The binder covered a largely helical surface of a bacterial SUF system NifU family Fe-S cluster assembly protein, where a helix near the N terminus offered nonpolar side chains and neighbouring segments supplied charged and polar ones. All structures and binding effects described here were computed, not measured, and may be mistaken.

Target sequence: MSNLEHLYQEMILEHNKNPRHFQEVNPHTHYSHGHNPLCGDDYVVTLRVSSNHVIEEIGFKGDGCAISKASGSLMTQKLKGLTVEEALELKDNFISLITTDEEDVDVGKLIVLKGVKKFPVRVKCALLVWRALEDALTETSDSHEITTE

Starting sequence of the 94-residue minibinder: MTYEEIVEEFKNAKNVDDFVRLADKVDYEYDRPDFTEEDKEDLMERTKKRILELYEAGGDRRELAKAGLIMYLAVTDDPDDEEFQELLDKILNN

The two are predicted to dock like this:
Amino acid sequence: MSNLEHLYQEMILEHNKNPRHFQEVNPHTHYSHGHNPLCGDDYVVTLRVSSNHVIEEIGFKGDGCAISKASGSLMTQKLKGLTVEEALELKDNFISLITTDEEDVDVGKLIVLKGVKKFPVRVKCALLVWRALEDALTETSDSHEITTE
Amino acid sequence: MTYEEIVEEFKNAKNVDDFVRLADKVDYEYDRPDFTEEDKEDLMERTKKRILELYEAGGDRRELAKAGLIMYLAVTDDPDDEEFQELLDKILNN
């Protein structure tokens, strides 16, 4: 494992230990509940989106493995202040980073999760909160939930 | 944190511990993606220079590399900065 890969793992552990935006947004305009039966991860993602389609606040809350919690922490940091369109584009870039051989994607600090693509089960853990995000942004009901299997 | 606040703390970061604290603070508070491209370039140059200065002064190589990576990832969207990666490799392998 390269020195850079070791540092990436340290950042993942930090985000698992001290997750950012680890709370429910109240009031929220968008909500989704994600569950991954393979690793038992269970999170709600809540957002407040302005009339101009800007994510003013975003949070996630729940329990799960280190990979899923770090993914939620990093996701919420990157998405706050973006438009919905920018958030969905970043989601697509991140999915491409960890599911394909694409090397030229701009994901910022999410790059620390690049190593999960070696482990197909861990890819699902990393994607859970992002799938909940997409569901929240494409559905307007507070009564929906998703699962990754 | 604003760009101006980060620059001021750079001026006051005189040792590895100060630099580590700055990097941790930036990493924790990176909710404000309002840096201009010029701000990002300036912060990257300050980071590279500070790492080298503290390394030449005998600073802990692992701590400097970790703090440098944190600053880099907080201020840039480009994961392929070869110059920065070469700097980290030099510090860690020397």

At the outset, binder Leu69 and Leu73, in helix 4, lay against the target's nonpolar patch around Met11. Binder Asp27 formed salt bridges with target Arg20 and Lys109, and binder Arg62 and Lys66 with target Glu10. Each trial made substitutions in the parent sequence, the best binder design up to that point.

The first trial put isoleucine in place of Val20, asparagine in place of Asp31 and phenylalanine in place of Ile70. Predicted affinity was higher, and this became the parent sequence. Positions 20 and 70 had made no steady contact; now Ile20 reached target Glu14, and Phe70 covered target Met11 and Glu14. Asn31 gave up contacts with target His21 and Lys80 and only grazed Lys78. The pose shifted, with binder Asp24 taking over target Arg20 and Gln77 from Asp27. The larger nonpolar side chains may have filled empty space, though no substitution was isolated.

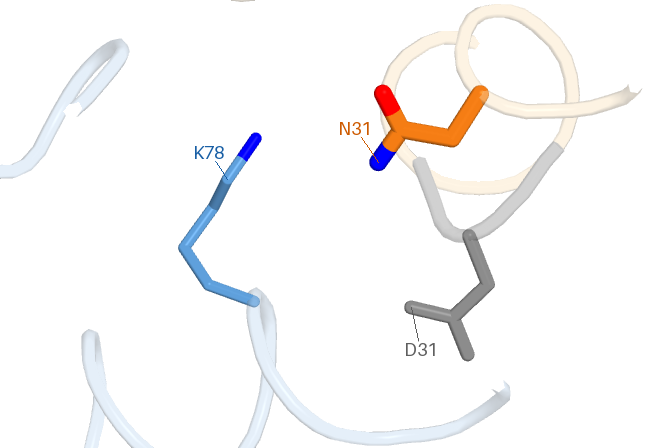
Asparagine in place of Asp31 near target Lys78, with the old binder laid onto the new pose (in close-ups the old side chain is gray, the new one orange and target residues blue). Only one of the repeated predictions is pictured each time, with dashes for its possible hydrogen bonds; the description keeps to bonds found in a majority of the models.

Next came glutamate in place of Asp27, serine in place of Thr36 and phenylalanine in place of Leu73. The predicted effect was positive, and all three were carried forward. Phe73 kept leucine's contacts with target Met11 and Lys109 and added Tyr8 and Val112, suggesting that a broad ring suited this hollow. Glu27 retained the salt bridge to target Lys109 and touched Gln77, while position 36 stayed out of contact. Binder Phe70 also gained target His15, and Asp77 hydrogen-bonded to the backbone of target Lys109.

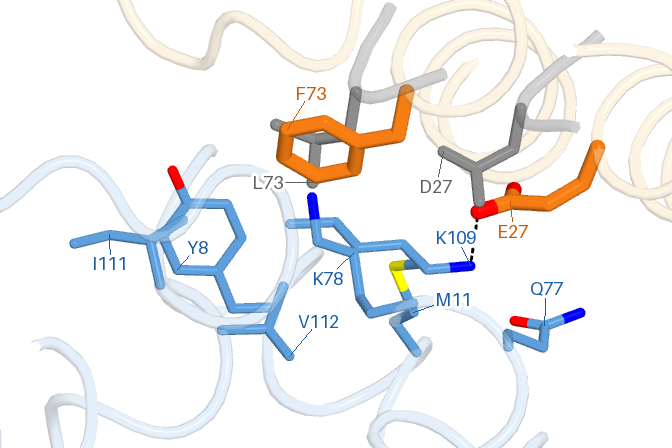
Phenylalanine in place of Leu73 and glutamate in place of Asp27, with target Tyr8, Met11, Gln77, Lys109 and Val112.

With glutamine in place of Asp24 and histidine in place of Glu27, predicted affinity was much lower. The variant could not be placed reliably on the target. These helix 2 carboxylates had paired with target Arg20 and Lys109, so losing both charges was a plausible cause.

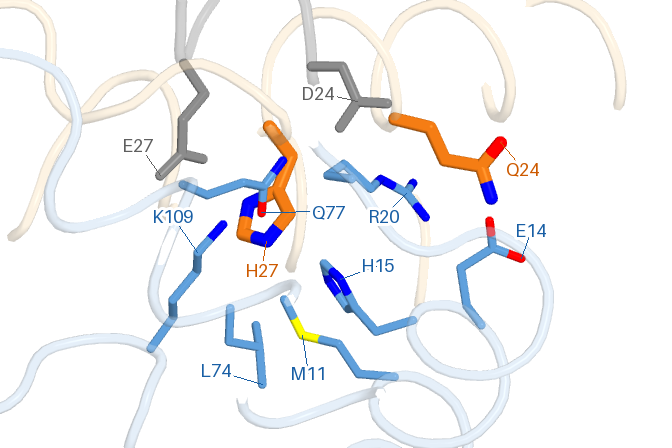
Glutamine in place of Asp24 and histidine in place of Glu27, laid onto the earlier pose near target Arg20, Gln77 and Lys109.

Tyrosine in place of Phe73, phenylalanine in place of Leu88 and serine in place of Asn93 were together predicted to be deleterious. Tyr73 traded target Tyr8 and Val112 for Gly108 and Ile111, and the contacts that binder Phe70 and Asp77 had recently gained disappeared. Phe88 still met target Leu7, and Ser93 lost a faint contact with target Asn3.

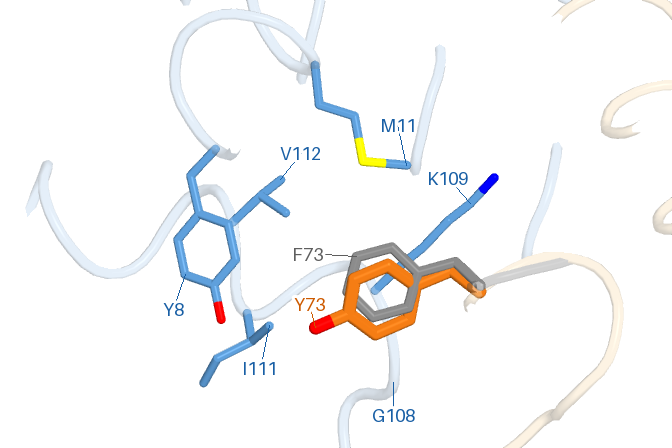
Tyrosine in place of Phe73, with target Tyr8, Met11, Gly108, Lys109, Ile111 and Val112.

Another trial paired tyrosine in place of Phe73 with glutamine in place of Asp77. It was predicted to bind much more weakly. Tyr73 hydrogen-bonded to target Tyr8 but again missed Val112, so the hydroxyl may have prevented the ring from seating as before. In the loop after helix 4, Gln77 reduced a salt bridge with target Lys78 to a hydrogen bond and lost the bond to the Lys109 backbone.

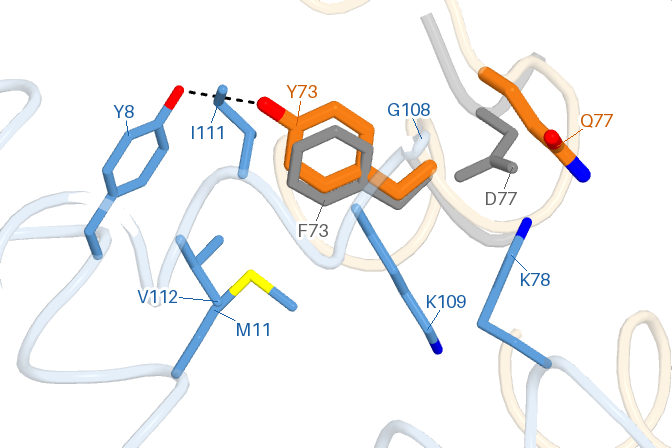
Tyrosine in place of Phe73 and glutamine in place of Asp77, with target Tyr8, Met11, Lys78 and Lys109.

Glycine in place of Asp77, valine in place of Leu88 and threonine in place of Leu92 had a strongly negative predicted effect. Gly77 lost the links to target Lys78 and Lys109 and merely brushed Gly108. In helix 5, Val88 still met target Leu7 and Thr92 added a hydrogen bond to target Asn3, leaving the missing carboxylate as the likelier explanation.

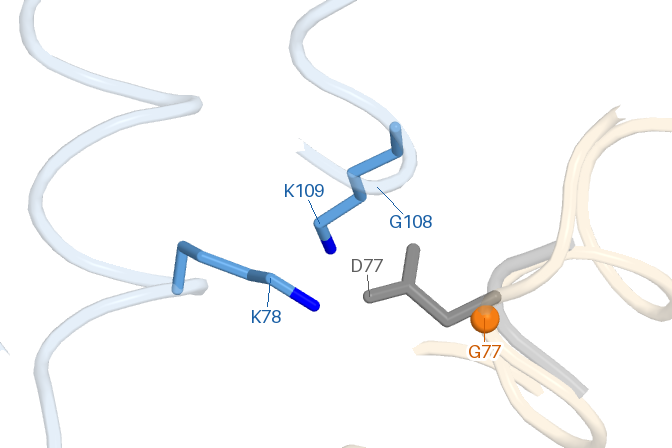
Glycine in place of Asp77, with target Lys78, Gly108 and Lys109.

For aspartate in place of Asn31, leucine in place of Phe73 and isoleucine in place of Leu88, predicted affinity was lower. Contact thinned at each site: Asp31 lost a hydrogen bond that asparagine had by then formed with the backbone of target Lys80, Leu73 fell short of target Tyr8 and Val112, and Ile88 hardly reached target Leu7.

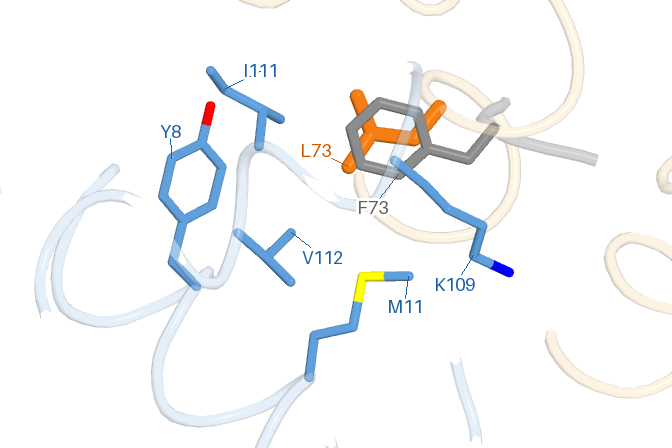
Leucine in place of Phe73, with target Tyr8, Met11, Lys109 and Val112.

The variant with lysine in place of Leu69, serine in place of Asp77 and aspartate in place of Asn93 was predicted to bind far more weakly. Its position on the target was uncertain. Leu69 had faced target Leu7, Tyr8 and Met11, where burying a charge would probably be costly, but the Asp77 salt bridge had been removed as well.

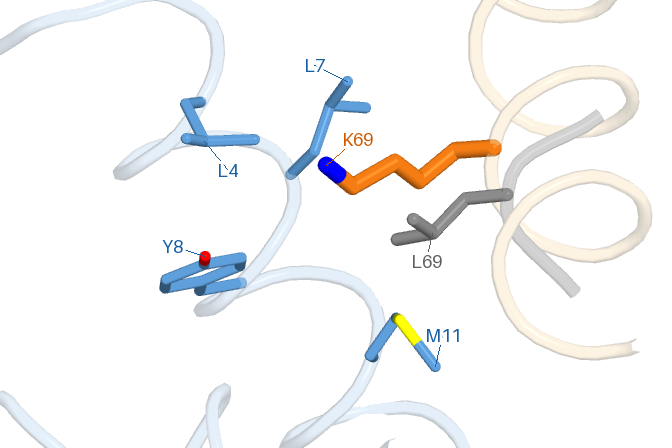
Lysine in place of Leu69, with target Leu4, Leu7, Tyr8 and Met11.

Tyrosine in place of Ile20 and valine in place of Phe70 were predicted to be strongly deleterious. Here too, no dependable binding arrangement emerged. Valine was presumably too short to span target Met11, Glu14 and His15 as phenylalanine had, and tyrosine may have crowded Glu14.

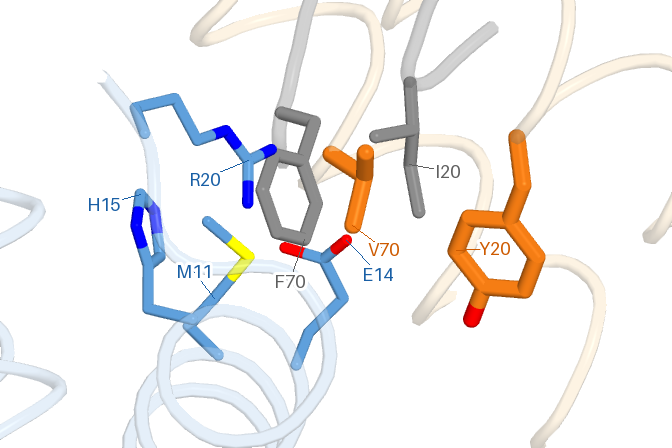
Tyrosine in place of Ile20 and valine in place of Phe70, with target Met11, Glu14 and His15.

When the binder carried aspartate in place of Tyr28 and methionine in place of Phe70, the predicted effect was negative. Asp28 exchanged contact with target Lys80 for a hydrogen bond to His21. Met70 held target Met11 and Glu14 but not His15, suggesting that a flexible chain only partly replaced the ring. Binder Ile20 also lost target Glu14.

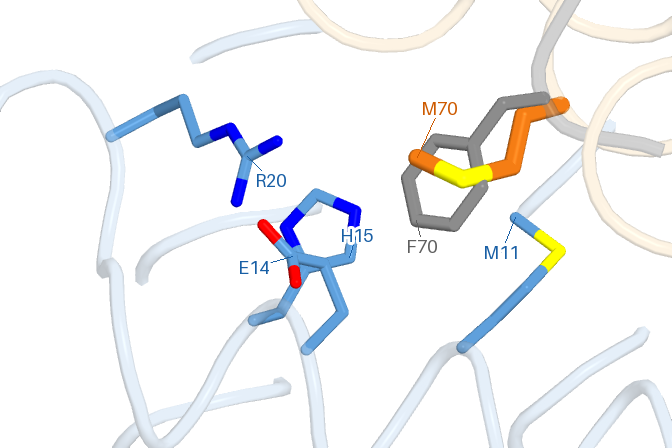
Methionine in place of Phe70, with target Met11, Glu14 and His15.

Threonine in place of Asp24 with isoleucine in place of Phe70 gave much lower predicted affinity. Thr24 lost the salt bridge to target Arg20 and the hydrogen bond to Gln77, and Ile70 made no lasting contact. Binder Glu27 picked up both of Asp24's partners, apparently without making up the loss.

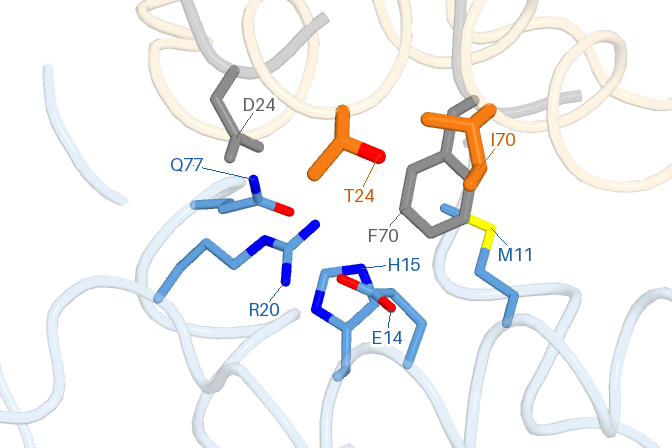
Threonine in place of Asp24 and isoleucine in place of Phe70, with target Met11, Glu14, His15, Arg20 and Gln77.

Arginine in place of Glu45 and glycine in place of Leu69 were predicted to be beneficial, and both entered the parent sequence. The contacts did not explain this. Position 45, in helix 3, had no steady target partner before or after, while Gly69 abandoned target Leu7 and Tyr8 and scarcely touched Met11. Relief of crowding beside the binder's phenylalanines was one possibility.

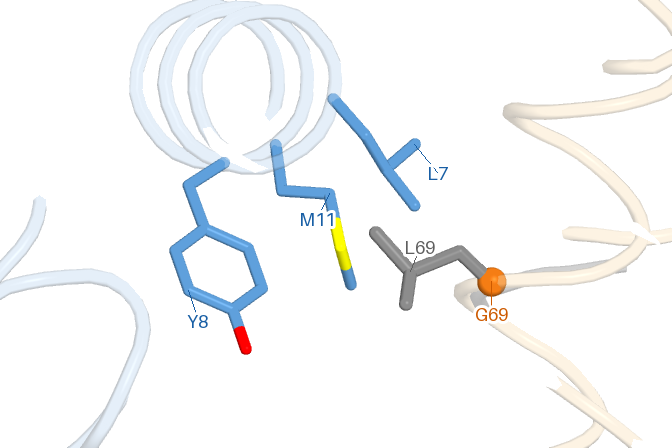
Glycine in place of Leu69, with target Leu7, Tyr8 and Met11.

With threonine in place of Asn15, arginine in place of Asp17 and alanine in place of Asp34, the design was predicted to bind more weakly. None of these positions had held a steady contact, and only Arg17 gained any. It formed a salt bridge with target Glu14 but sat close to target Arg20, where repulsion may have offset the gain.

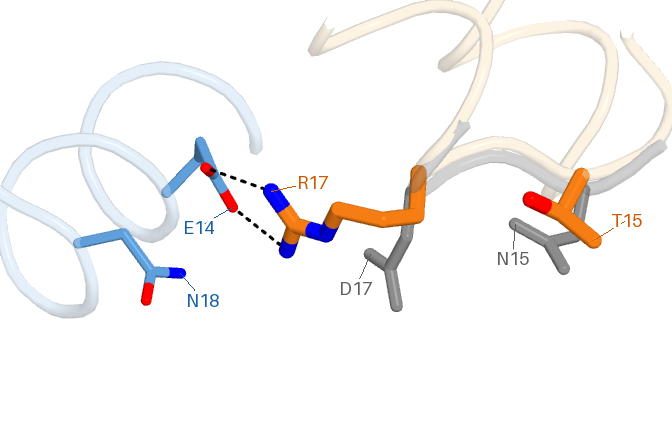
Arginine in place of Asp17 and threonine in place of Asn15, with target Glu14 and Asn18.

Leucine in place of Gly69, together with leucine in place of Met71, had a strongly negative predicted effect. Leu69 recovered target Leu7, Tyr8 and Met11, but binder Phe73 lost target Val112. Position 71 stayed off the interface and could have acted through the binder's own packing, so the restored Leu69 could not be blamed alone.

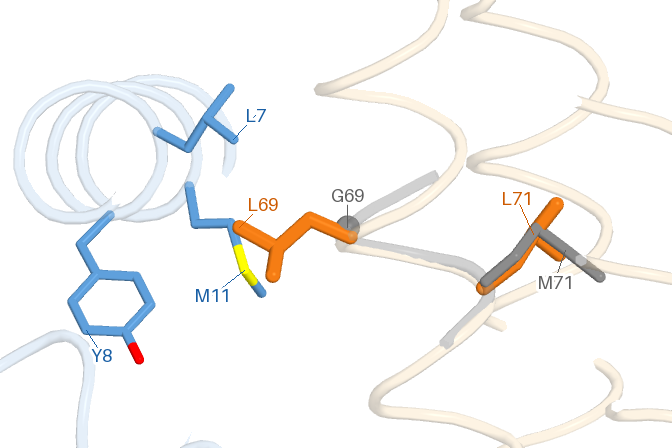
Leucine in place of both Gly69 and Met71, with target Leu7, Tyr8 and Met11.

A trial of leucine in place of Phe73, phenylalanine in place of Leu88 and arginine in place of Leu92 lowered predicted affinity. The pose moved, and Leu73 lay against target Leu7, Tyr8 and Met11, away from Lys109 and Val112. Phe88 lost target Leu7, Arg92 only skimmed target Asn3, and binder Glu27 and Asp77 lost their original salt bridges.

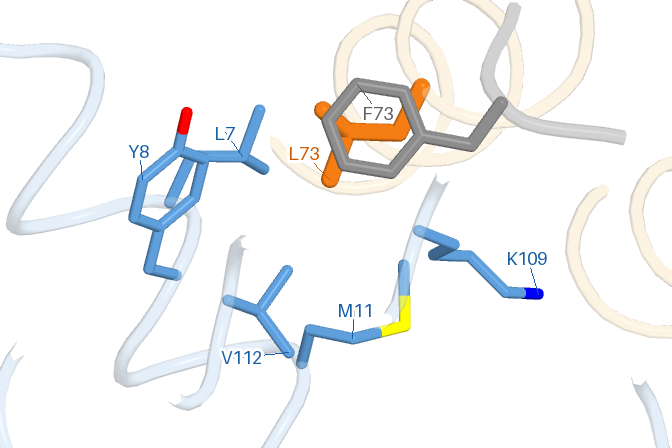
Leucine in place of Phe73, with target Leu7, Tyr8, Met11, Lys109 and Val112.

Tyrosine in place of Leu88 and threonine in place of Asn93 were predicted to be highly deleterious. Tyr88 kept contact with target Leu7. Thr93 lost the hydrogen bond that Asn93 made to target Asn3 in this parent sequence, although binder Asp89 supplied another. These modest changes did not account for so large a drop.

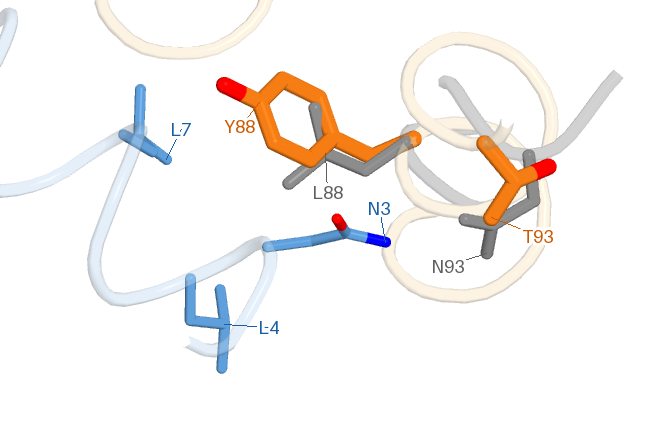
Tyrosine in place of Leu88 and threonine in place of Asn93, with target Asn3, Leu4 and Leu7.

With alanine in place of Arg62, isoleucine in place of Phe70 and leucine in place of Phe73, predicted affinity was far lower. The variant had no trustworthy placement on the target. Arg62 no longer held a steady contact in the parent sequence, so removing both rings around target Met11 was the more probable cause.

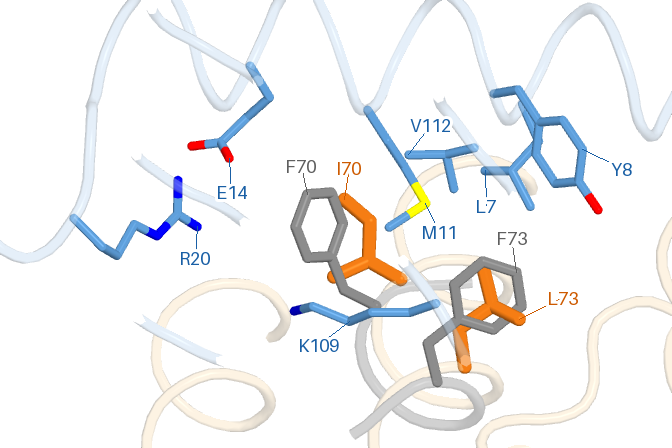
Isoleucine in place of Phe70 and leucine in place of Phe73, with target Tyr8, Met11, Glu14, Lys109 and Val112.

The best design overall came from the twelfth trial and retained the substitutions of the first and second. It was predicted to bind much more tightly than the starting design, with a confidently modelled interface.

Final sequence: MTYEEIVEEFKNAKNVDDFIRLADKVEYEYNRPDFSEEDKEDLMRRTKKRILELYEAGGDRRELAKAGGFMYFAVTDDPDDEEFQELLDKILNN

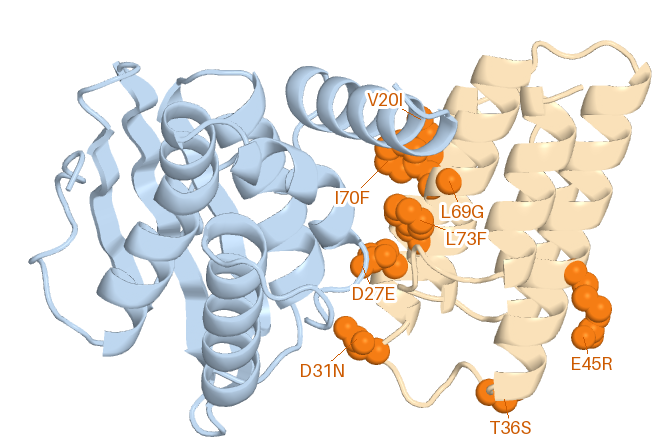
The whole final complex, with the target pale blue, the binder pale orange and side chains that differ from the start as orange spheres.

For this target, the predictions favored phenylalanines at binder positions 70 and 73, the first spanning target Met11, Glu14 and His15 and the second meeting Tyr8, Met11, Lys109 and Val112. Around them, they favored carboxylates at binder positions 24, 27 and 77, facing target Arg20, Lys109 and Lys78 respectively. Binder Ile20 against target Glu14, Pro79 against Gly108 and Ile111, Leu88 against Leu7, and Leu92 and Asn93 against Asn3 completed the interface, and glycine sufficed at position 69. Because substitutions always came in groups, individual effects remained inferences. With that caution, the predictions argued against aliphatic side chains at 70 or 73, tyrosine at 73, removal of the carboxylates, replacement of Leu88, and positive charge at 17 or 69.